# Editing a minibinder against Streptomyces pyridoxamine 5'-phosphate oxidase

The binder covers a mixed surface on pyridoxamine 5'-phosphate oxidase from Streptomyces: an exposed strand, a proline-rich loop and a scattering of positively charged side chains. The structures here are computer models, so every effect on binding is a prediction rather than a measurement.

Target sequence: MSRATAELPAATRAFLTSPRTAAFTTLRPDGTPHVTPVRFSFDADTGLVRVTTRAGARKAWNVVAGGSAARVALCQADGFRWVTLEGRAAVTDDPARLAEAVRRYTNRYRAAPPAPPDLVVIEIAVDRVLSLNL

Starting binder, 94 residues: MYTNEQIKRAVRKAVRRYQREHRPDAPVEAEIKLPDGDEETAREALVEDDGKTILLDDPDAELDGADEDLEVTVMWSDSDGEYQEATYEIGPDE

Computed backbone of the complex, before any changes:
């Protein structure tokens, strides 16, 4: 269990339950950043962020290309309030993990995500949390 | 070469067609490419629940097809949870 998420303040947890989008940053193979808006879920108990996407999406390719070193960041902001979740990411198409990602997305956004046949989930093991004005 | 505002306009037009055809009740996502483009050159967008606010990706590659129609694929899950998509061709002067 990451120390970064085990004792998150209540205000931080509450902010992250808001069904807002976030800016998600992955690194291209040449080290330049790629930033996309995403919908996501965060499990404070496990420290896991989940982002569903297509297998061919640039953000998925960037994580796969980074291998065990794939480090990413996700920032949810609302005016002056923000939280950044940083960690290492991996992509999976495992049916059970996909189903969990869909369930958590649906709980957060009150609607299921688009689930094309090539749906994958980017799982981010959060190890650092930054925030302001919560 | 298409600007981010032209791409956002194309997405809005595609979403309006989608809304007329499909009675949306779920968040939608969109991909935007040229007719001969592939997934690696596609732009990605999220469409907010208002159907008007477009959150566009940071470009991986420019859409450099002056005067070509954009292909906007709107993607969603229907009320049964089944994946759906519809592709709209949006011209530069639409």
């Amino acid at each position: 269990m990451s120390r970064a998420t085990a004792e998150l303040p209540a205000a931080t947890r509450a902010f992250l339950t808001s069904p807002r989008t976030a800016a998600f940053t992955t690194l291209r193979p040449d080290g330049t950043p790629h930033v996309t808006p995403v919908r996501f879920s965060f499990d404070a108990d496990t420290g896991l962020v989940r982002v569903t996407t297509r297998a061919g999406a640039r953000k998925a390719w960037n994580v796969v290309a980074g291998g065990s070193a794939a480090r990413v960041a996700l920032c949810q902001a609302d005016g002056f309030r923000w939280v950044t979740l940083e960690g290492r990411a991996a992509v999976t198409d495992d049916p059970a993990r996909l189903a969990e990602a869909v369930r958590r997305y649906t709980n957060r956004y009150r609607a299921a995500p688009p689930a094309p046949p090539d749906l994958v989930v980017i799982e981010i093991a959060v190890d650092r949390v930054l925030s302001l004005n919560l | 070469m298409y600007t981010n505002e032209q791409i956002k306009r194309a997405v809005r037009k595609a979403v309006r067609r989608y809304q007329r055809e499909h009675r949306p009740d779920a968040p939608v996502e969109a991909e935007i490419k040229l007719p001969d483009g592939d997934e690696e050159t596609a732009r990605e967008a999220l469409v907010e629940d208002d159907g008007k606010t477009i959150l566009l990706d940071d470009p991986d590659a420019e859409l450099d097809g002056a005067d070509e129609d954009l292909e906007v694929t709107v993607m969603w899950s229907d009320s049964d949870g089944e994946y759906q998509e519809a592709t709209y061709e949006i011209g530069p002067d639409e």

Each trial edits the binder and compares the result with the parent, the best design up to that point.

## Trial 1: E44A+E48S

How would E44A+E48S change predicted engagement with the target? It weakens engagement sharply. E44, in the binder's second strand, forms a salt bridge with target K59, while loop residue E48 only grazes target T21 and R39. The variant has no reliable bound arrangement. Alanine cannot pair with lysine, a plausible cost, but both acids disappear together.

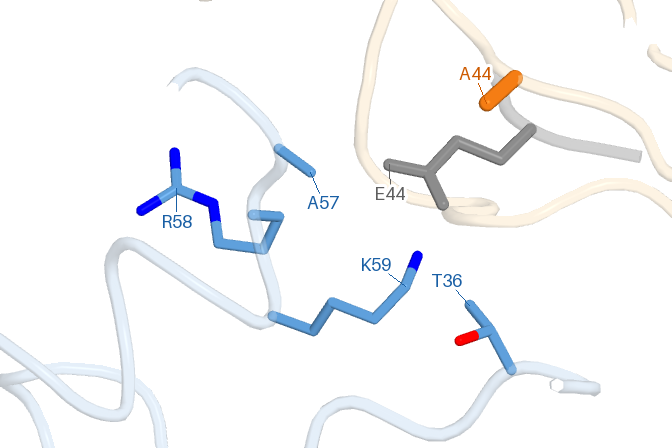
E44A beside target R58 and K59, with the old side chain gray, the new one orange and the target's residues blue. These views use one predicted model apiece and draw its polar contacts as dashes; the discussion ignores those that don't recur across predictions.

## Trial 2: L46A+L55W

Is L46A+L55W predicted to be the better binder? No, it is far worse. These leucines sit on the binder's second and third strands. Both rest against target T21 and P37, and L46 also reaches target V38. With one shrunk and the other enlarged, the binder cannot be placed with confidence. Either edit could spoil a close nonpolar fit.

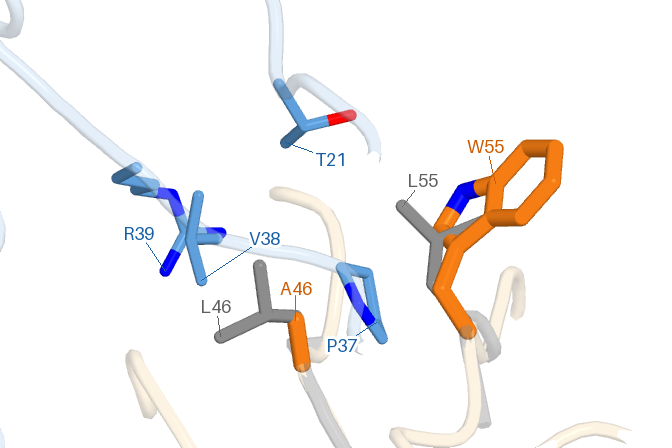
L46A+L55W laid onto the parent's pose, near target T21, P37, V38 and R39.

## Trial 3: L55N

Does modeled binding survive L55N intact? No, it weakens greatly. Leucine's packing against target T21 and P37 gives way to an uncertain pose. Asparagine is shorter and polar, so it probably covers the target's proline ring poorly.

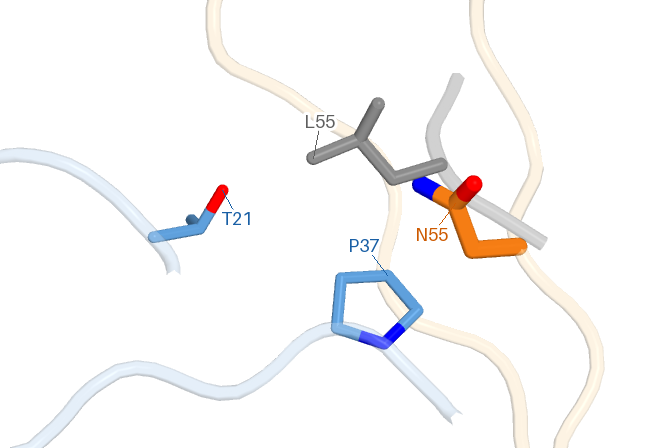
L55N with target T21 and P37.

## Trial 4: P27V+E44Y

What would P27V+E44Y do to computed engagement? It causes a large drop. Binder loop residue P27 lies against target A111, and E44 pairs with target K59. No dependable complex emerges after the edits. Tyrosine lacks the charge for a salt bridge and valine loosens the backbone, but their effects cannot be separated.

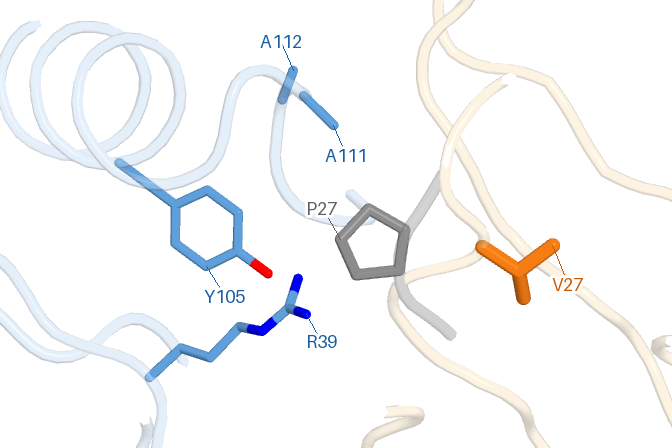
P27V near target R39, Y105, A111 and A112.

## Trial 5: E40Q

Is the E40Q variant expected to bind better? Yes, and it becomes the parent. In this binder loop, glutamate just brushes target R58, and glutamine brushes both G56 and R58. The edit removes a negative charge while keeping nearly the same shape. Such faint contacts do not explain the gain.

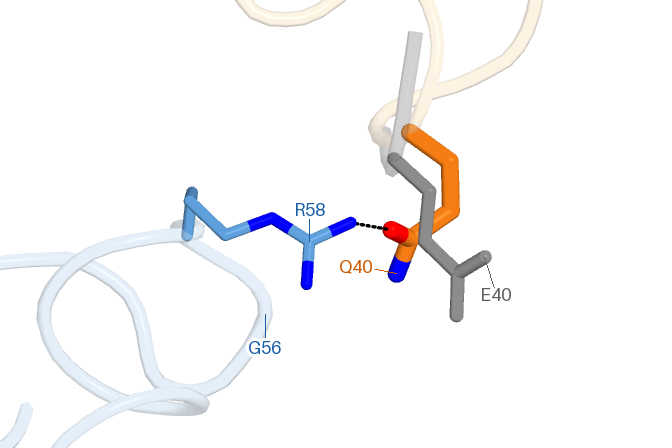
E40Q beside target G56 and R58.

## Trial 6: P27F

Does predicted binding hold up under P27F? No, it weakens, and the parent stays. Where proline meets target A111, phenylalanine spreads across target R39, Y109 and A111. The contacts do not account for the decline: covering more surface does not guarantee a better design.

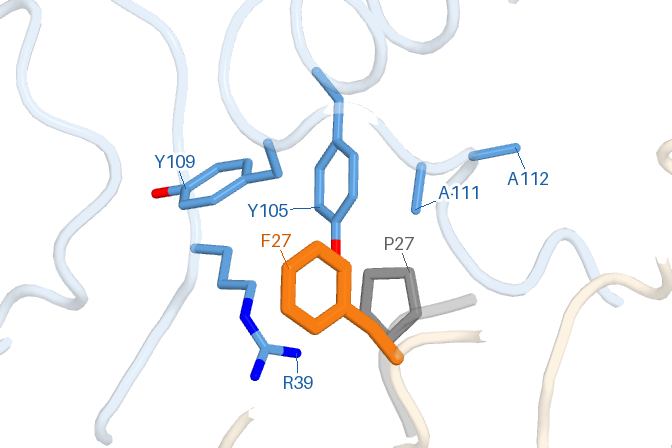
P27F among target R39, Y105, Y109, A111 and A112.

## Trial 7: V47I+Y83M

How would V47I+Y83M alter modeled engagement? It weakens it severely. V47, in the binder's second strand, hydrogen-bonds through its backbone to target R39. Y83, in the fifth strand, lies along target P114, A115, P116 and P117. The variant's placement is unresolved. Isoleucine keeps the same backbone groups, whereas methionine gives up a flat ring suited to prolines, so Y83M is the likelier, though unproven, cause.

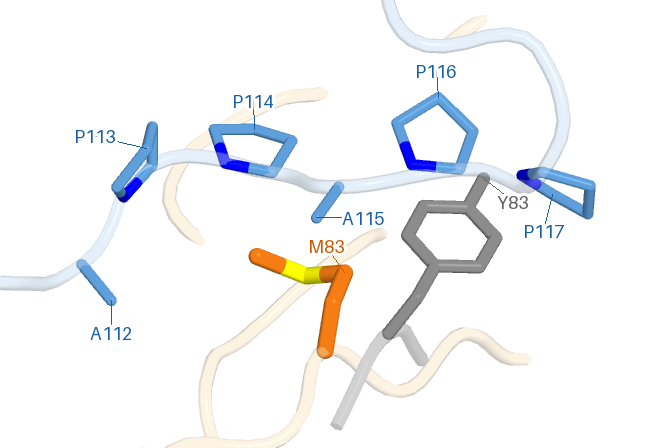
Y83M along the target loop from A112 to P117.

## Trial 8: L46P+D57E

Is L46P+D57E predicted to outdo the parent? No, it falls far behind. Binder L46 sits against target P37 and V38, while loop residue D57 lightly touches target V35, T36 and P37. The model finds no convincing pose for the variant. Proline removes a backbone hydrogen-bond donor and may distort the strand, though the longer acid could also contribute.

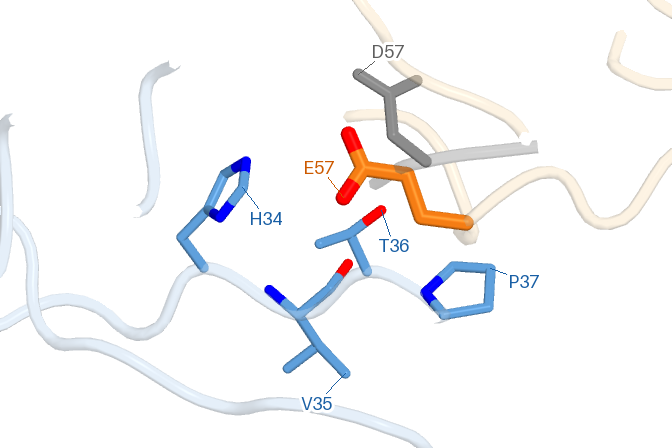
D57E beside target H34, V35, T36 and P37.

## Trial 9: S77V

Does computed binding come through S77V intact? No, it weakens. S77, in the binder's fourth strand, nestles against target A112 and hydrogen-bonds to the backbone of target P113. With valine, the bound position becomes doubtful. Its branched side chain has no hydroxyl, suggesting that this spot suits something small and polar.

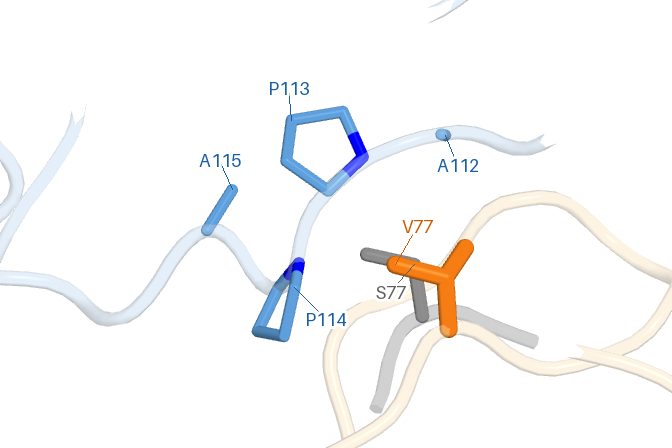
S77V near target A112, P113, P114 and A115.

## Trial 10: P27I+E29M

How would P27I+E29M affect predicted engagement? It reduces it greatly. Binder P27 contacts target A111, and E29, in the first strand, leans on target P114. Both replacements are hydrophobic and might seem suited to those neighbors, yet no trustworthy complex results. Neither edit can be singled out.

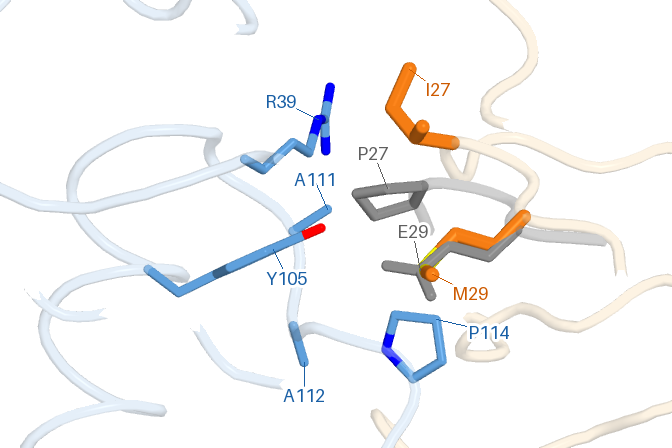
P27I+E29M near target R39, Y105, A111, A112 and P114.

## Trial 11: P59G

Is P59G predicted to make a better binder? Yes, and it is carried forward alongside E40Q. In this binder loop, proline skims target R28, and glycine skims R28 and H34. Elsewhere, binder V28 gains a backbone hydrogen bond to target R39, while binder D60 stops packing against target R58. Glycine's flexibility may let the binder settle differently.

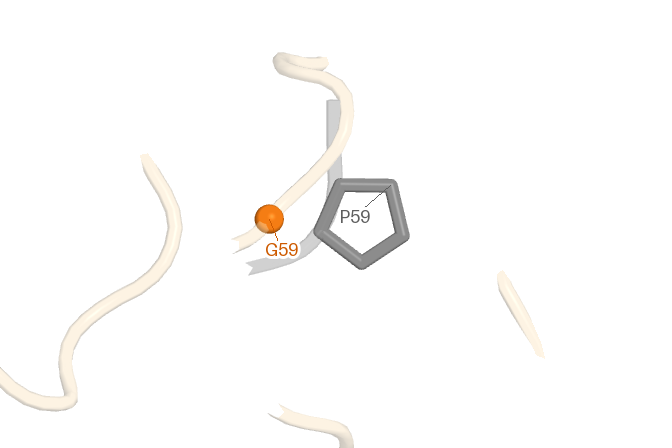
P59G, with no target residue close enough to be drawn.

## Trial 12: Y83E

Does modeled binding withstand Y83E? No, it deteriorates badly. The binder's tyrosine covers target P114, A115 and P116, but the glutamate variant has no well-defined pose. A flexible, charged side chain is probably a poor substitute on this largely nonpolar stretch.

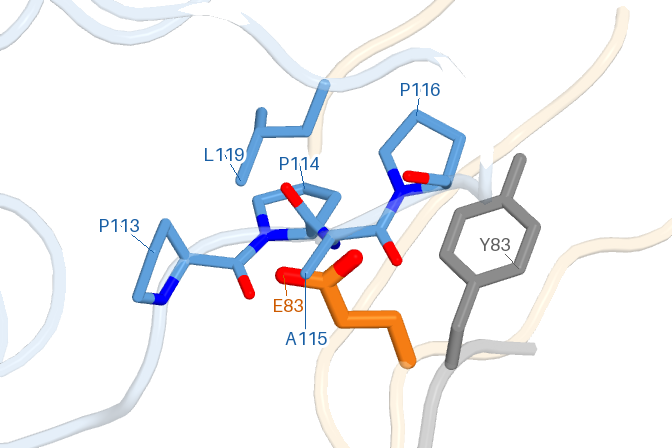
Y83E laid onto the parent's pose, near target P113, P114, A115, P116 and L119.

## Trial 13: L55W

How would L55W alone change computed engagement? It weakens it sharply. Leucine contacts target T21 and P37, while tryptophan keeps only P37. Together with L55N, this suggests that the position needs leucine's size and shape as well as its nonpolar character.

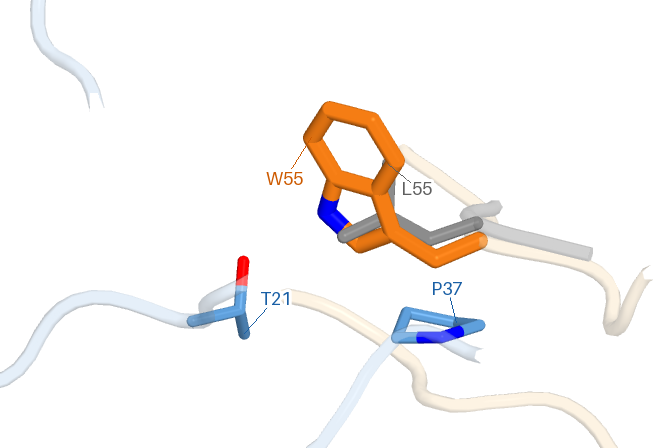
L55W with target T21 and P37.

## Trial 14: E44Q+D60E

Is E44Q+D60E expected to be the stronger binder? No, it is much weaker. At binder position 44, the salt bridge with target K59 becomes a hydrogen bond. Loop residue D60 pairs with target R28, but the longer E60 makes no lasting contact. Binder V28 also loses its backbone bond to target R39. Either lost salt bridge could matter, and preserving a charge does not necessarily preserve its pairing.

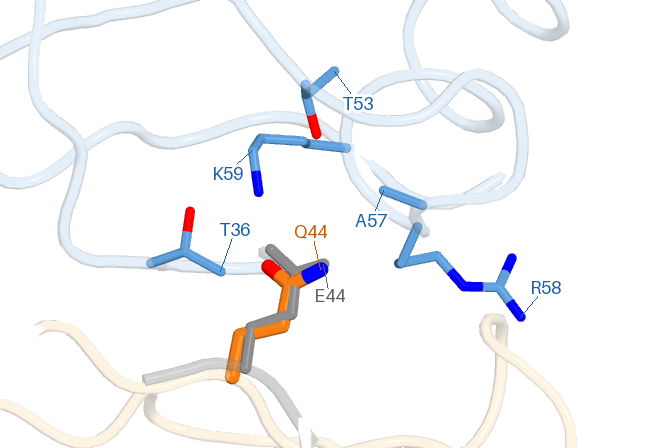
E44Q near target T36, A57, R58 and K59.

## Trial 15: P27F+L56M

Does predicted binding survive P27F+L56M intact? Yes, it improves, and both edits join the parent. Binder P27 now contacts target R39 and A111, and phenylalanine keeps only R39. At position 56, in the third strand, leucine and methionine both just graze target P37.

Elsewhere, binder Q40 gains a backbone-to-backbone hydrogen bond with target G56, and binder D49 gains a salt bridge with target R39. Binder V28 and V47 lose their backbone bonds to that arginine, and L55 leaves target T21. Since P27F alone is unfavorable on an earlier parent, the gain may depend on L56M, on P59G or on the combination.

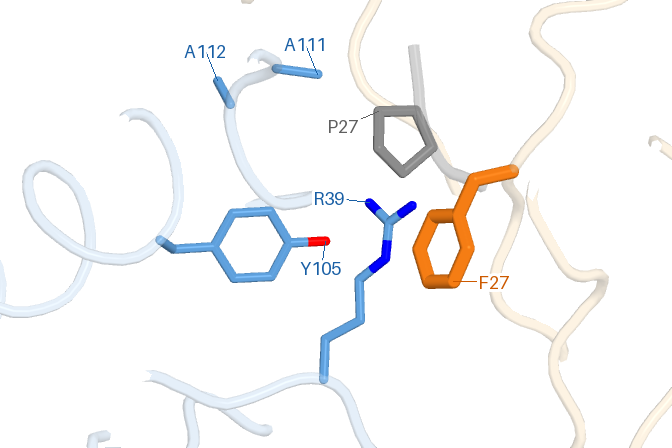
P27F near target R39, Y105, A111 and A112.

## Trial 16: Y83F

What would Y83F do to modeled engagement? It weakens it greatly. Both rings cover target P114, A115 and P116, but contacts shift elsewhere. The binder loses the Q40 bond to target G56 and the D49 bridge to target R39. Meanwhile, binder F27 reaches target Y109, and binder L46 and the V47 backbone meet target R39.

Only a hydroxyl is removed, so it seems to matter. It hydrogen-bonds to target R54 in the starting design, but that bond is not seen in this parent, and the local contacts leave the drop unexplained.

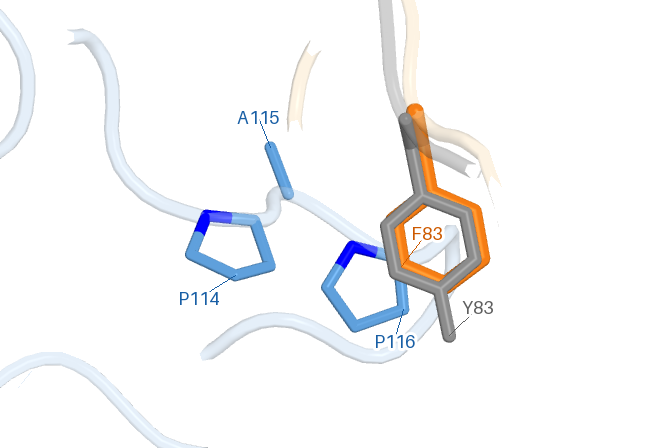
Y83F against target P114, A115 and P116.

## Trial 17: N4D+Q40R

Is N4D+Q40R predicted to bind better? Yes, and it becomes the parent. Position 4, in the binder's first helix, has no steady target contact before or after. Binder Q40 makes backbone hydrogen bonds with target G56 and R58 and rests on target W61, while arginine keeps only the W61 contact. Arginine can lie favorably against an aromatic ring, but the contacts do not establish which edit helps.

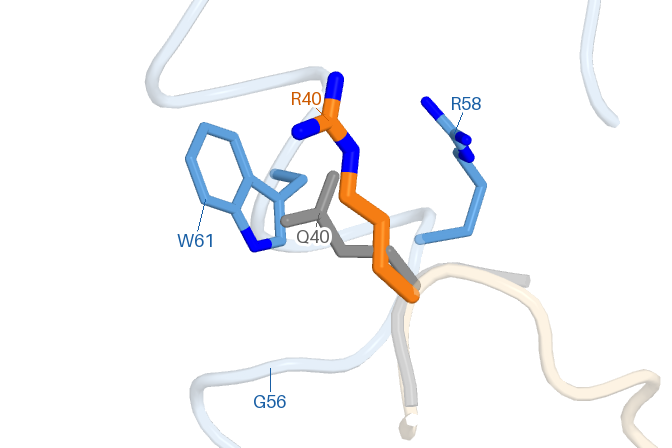
Q40R near target G56, R58 and W61.

## Trial 18: R40Q+L46S

Does computed binding hold through R40Q+L46S? No, it falls steeply. Binder R40 lies against target W61, and L46 against target T21, P37 and V38. The variant cannot be positioned reliably. Earlier parents accommodate Q40, so the small, polar serine is the likelier culprit, although it is not tested alone.

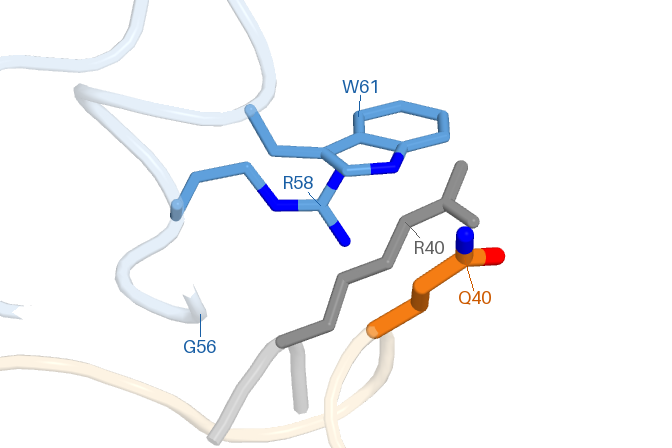
R40Q near target G56, R58 and W61.

## The overall best design

The design from trial 17 is predicted to be far better than the start, and its interface is modeled with confidence. It carries N4D, P27F, E40R (by way of glutamine), L56M and P59G.

Final sequence: MYTDEQIKRAVRKAVRRYQREHRPDAFVEAEIKLPDGDERTAREALVEDDGKTILMDDGDAELDGADEDLEVTVMWSDSDGEYQEATYEIGPDE

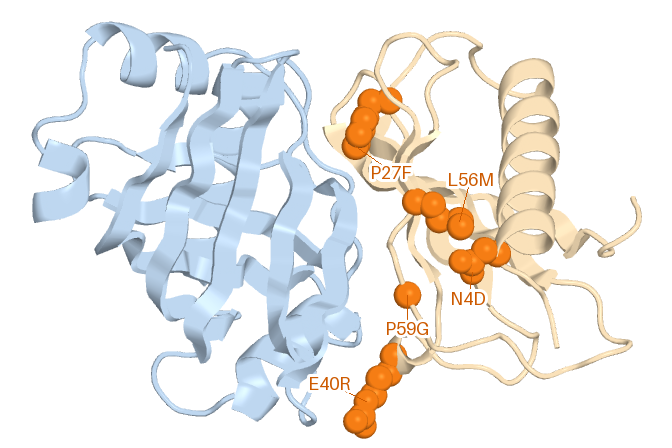
The whole final complex, with the target pale blue, the binder pale orange and the side chains that differ from the start as orange spheres.

## What this target wants from a binder

The predictions favor leucines at binder positions 46 and 55, covering the target's T21, P37 and V38 patch. Along the target's proline-rich loop, they favor tyrosine at 83 and a small serine at 77. Single edits support the choices at 55, 77 and 83, while the evidence for 46 comes from paired edits.

Around these, the models favor acids facing the target's basic residues: binder E44 with K59, D60 with R28, D49 with R39, and E31 and E39 with R54. Binder D57 and D58 add hydrogen bonds to target H34 and V35. Most of these contacts are untested individually.

The predicted gains come from edits at or beyond the edge of the interface, including glycine at 59 and glutamine or arginine at 40. Phenylalanine at 27 depends on its context. The predictions argue against polar or bulky replacements for the leucines, valine at 77, disturbing the E44 and D60 salt bridges, and replacing Y83, even with phenylalanine.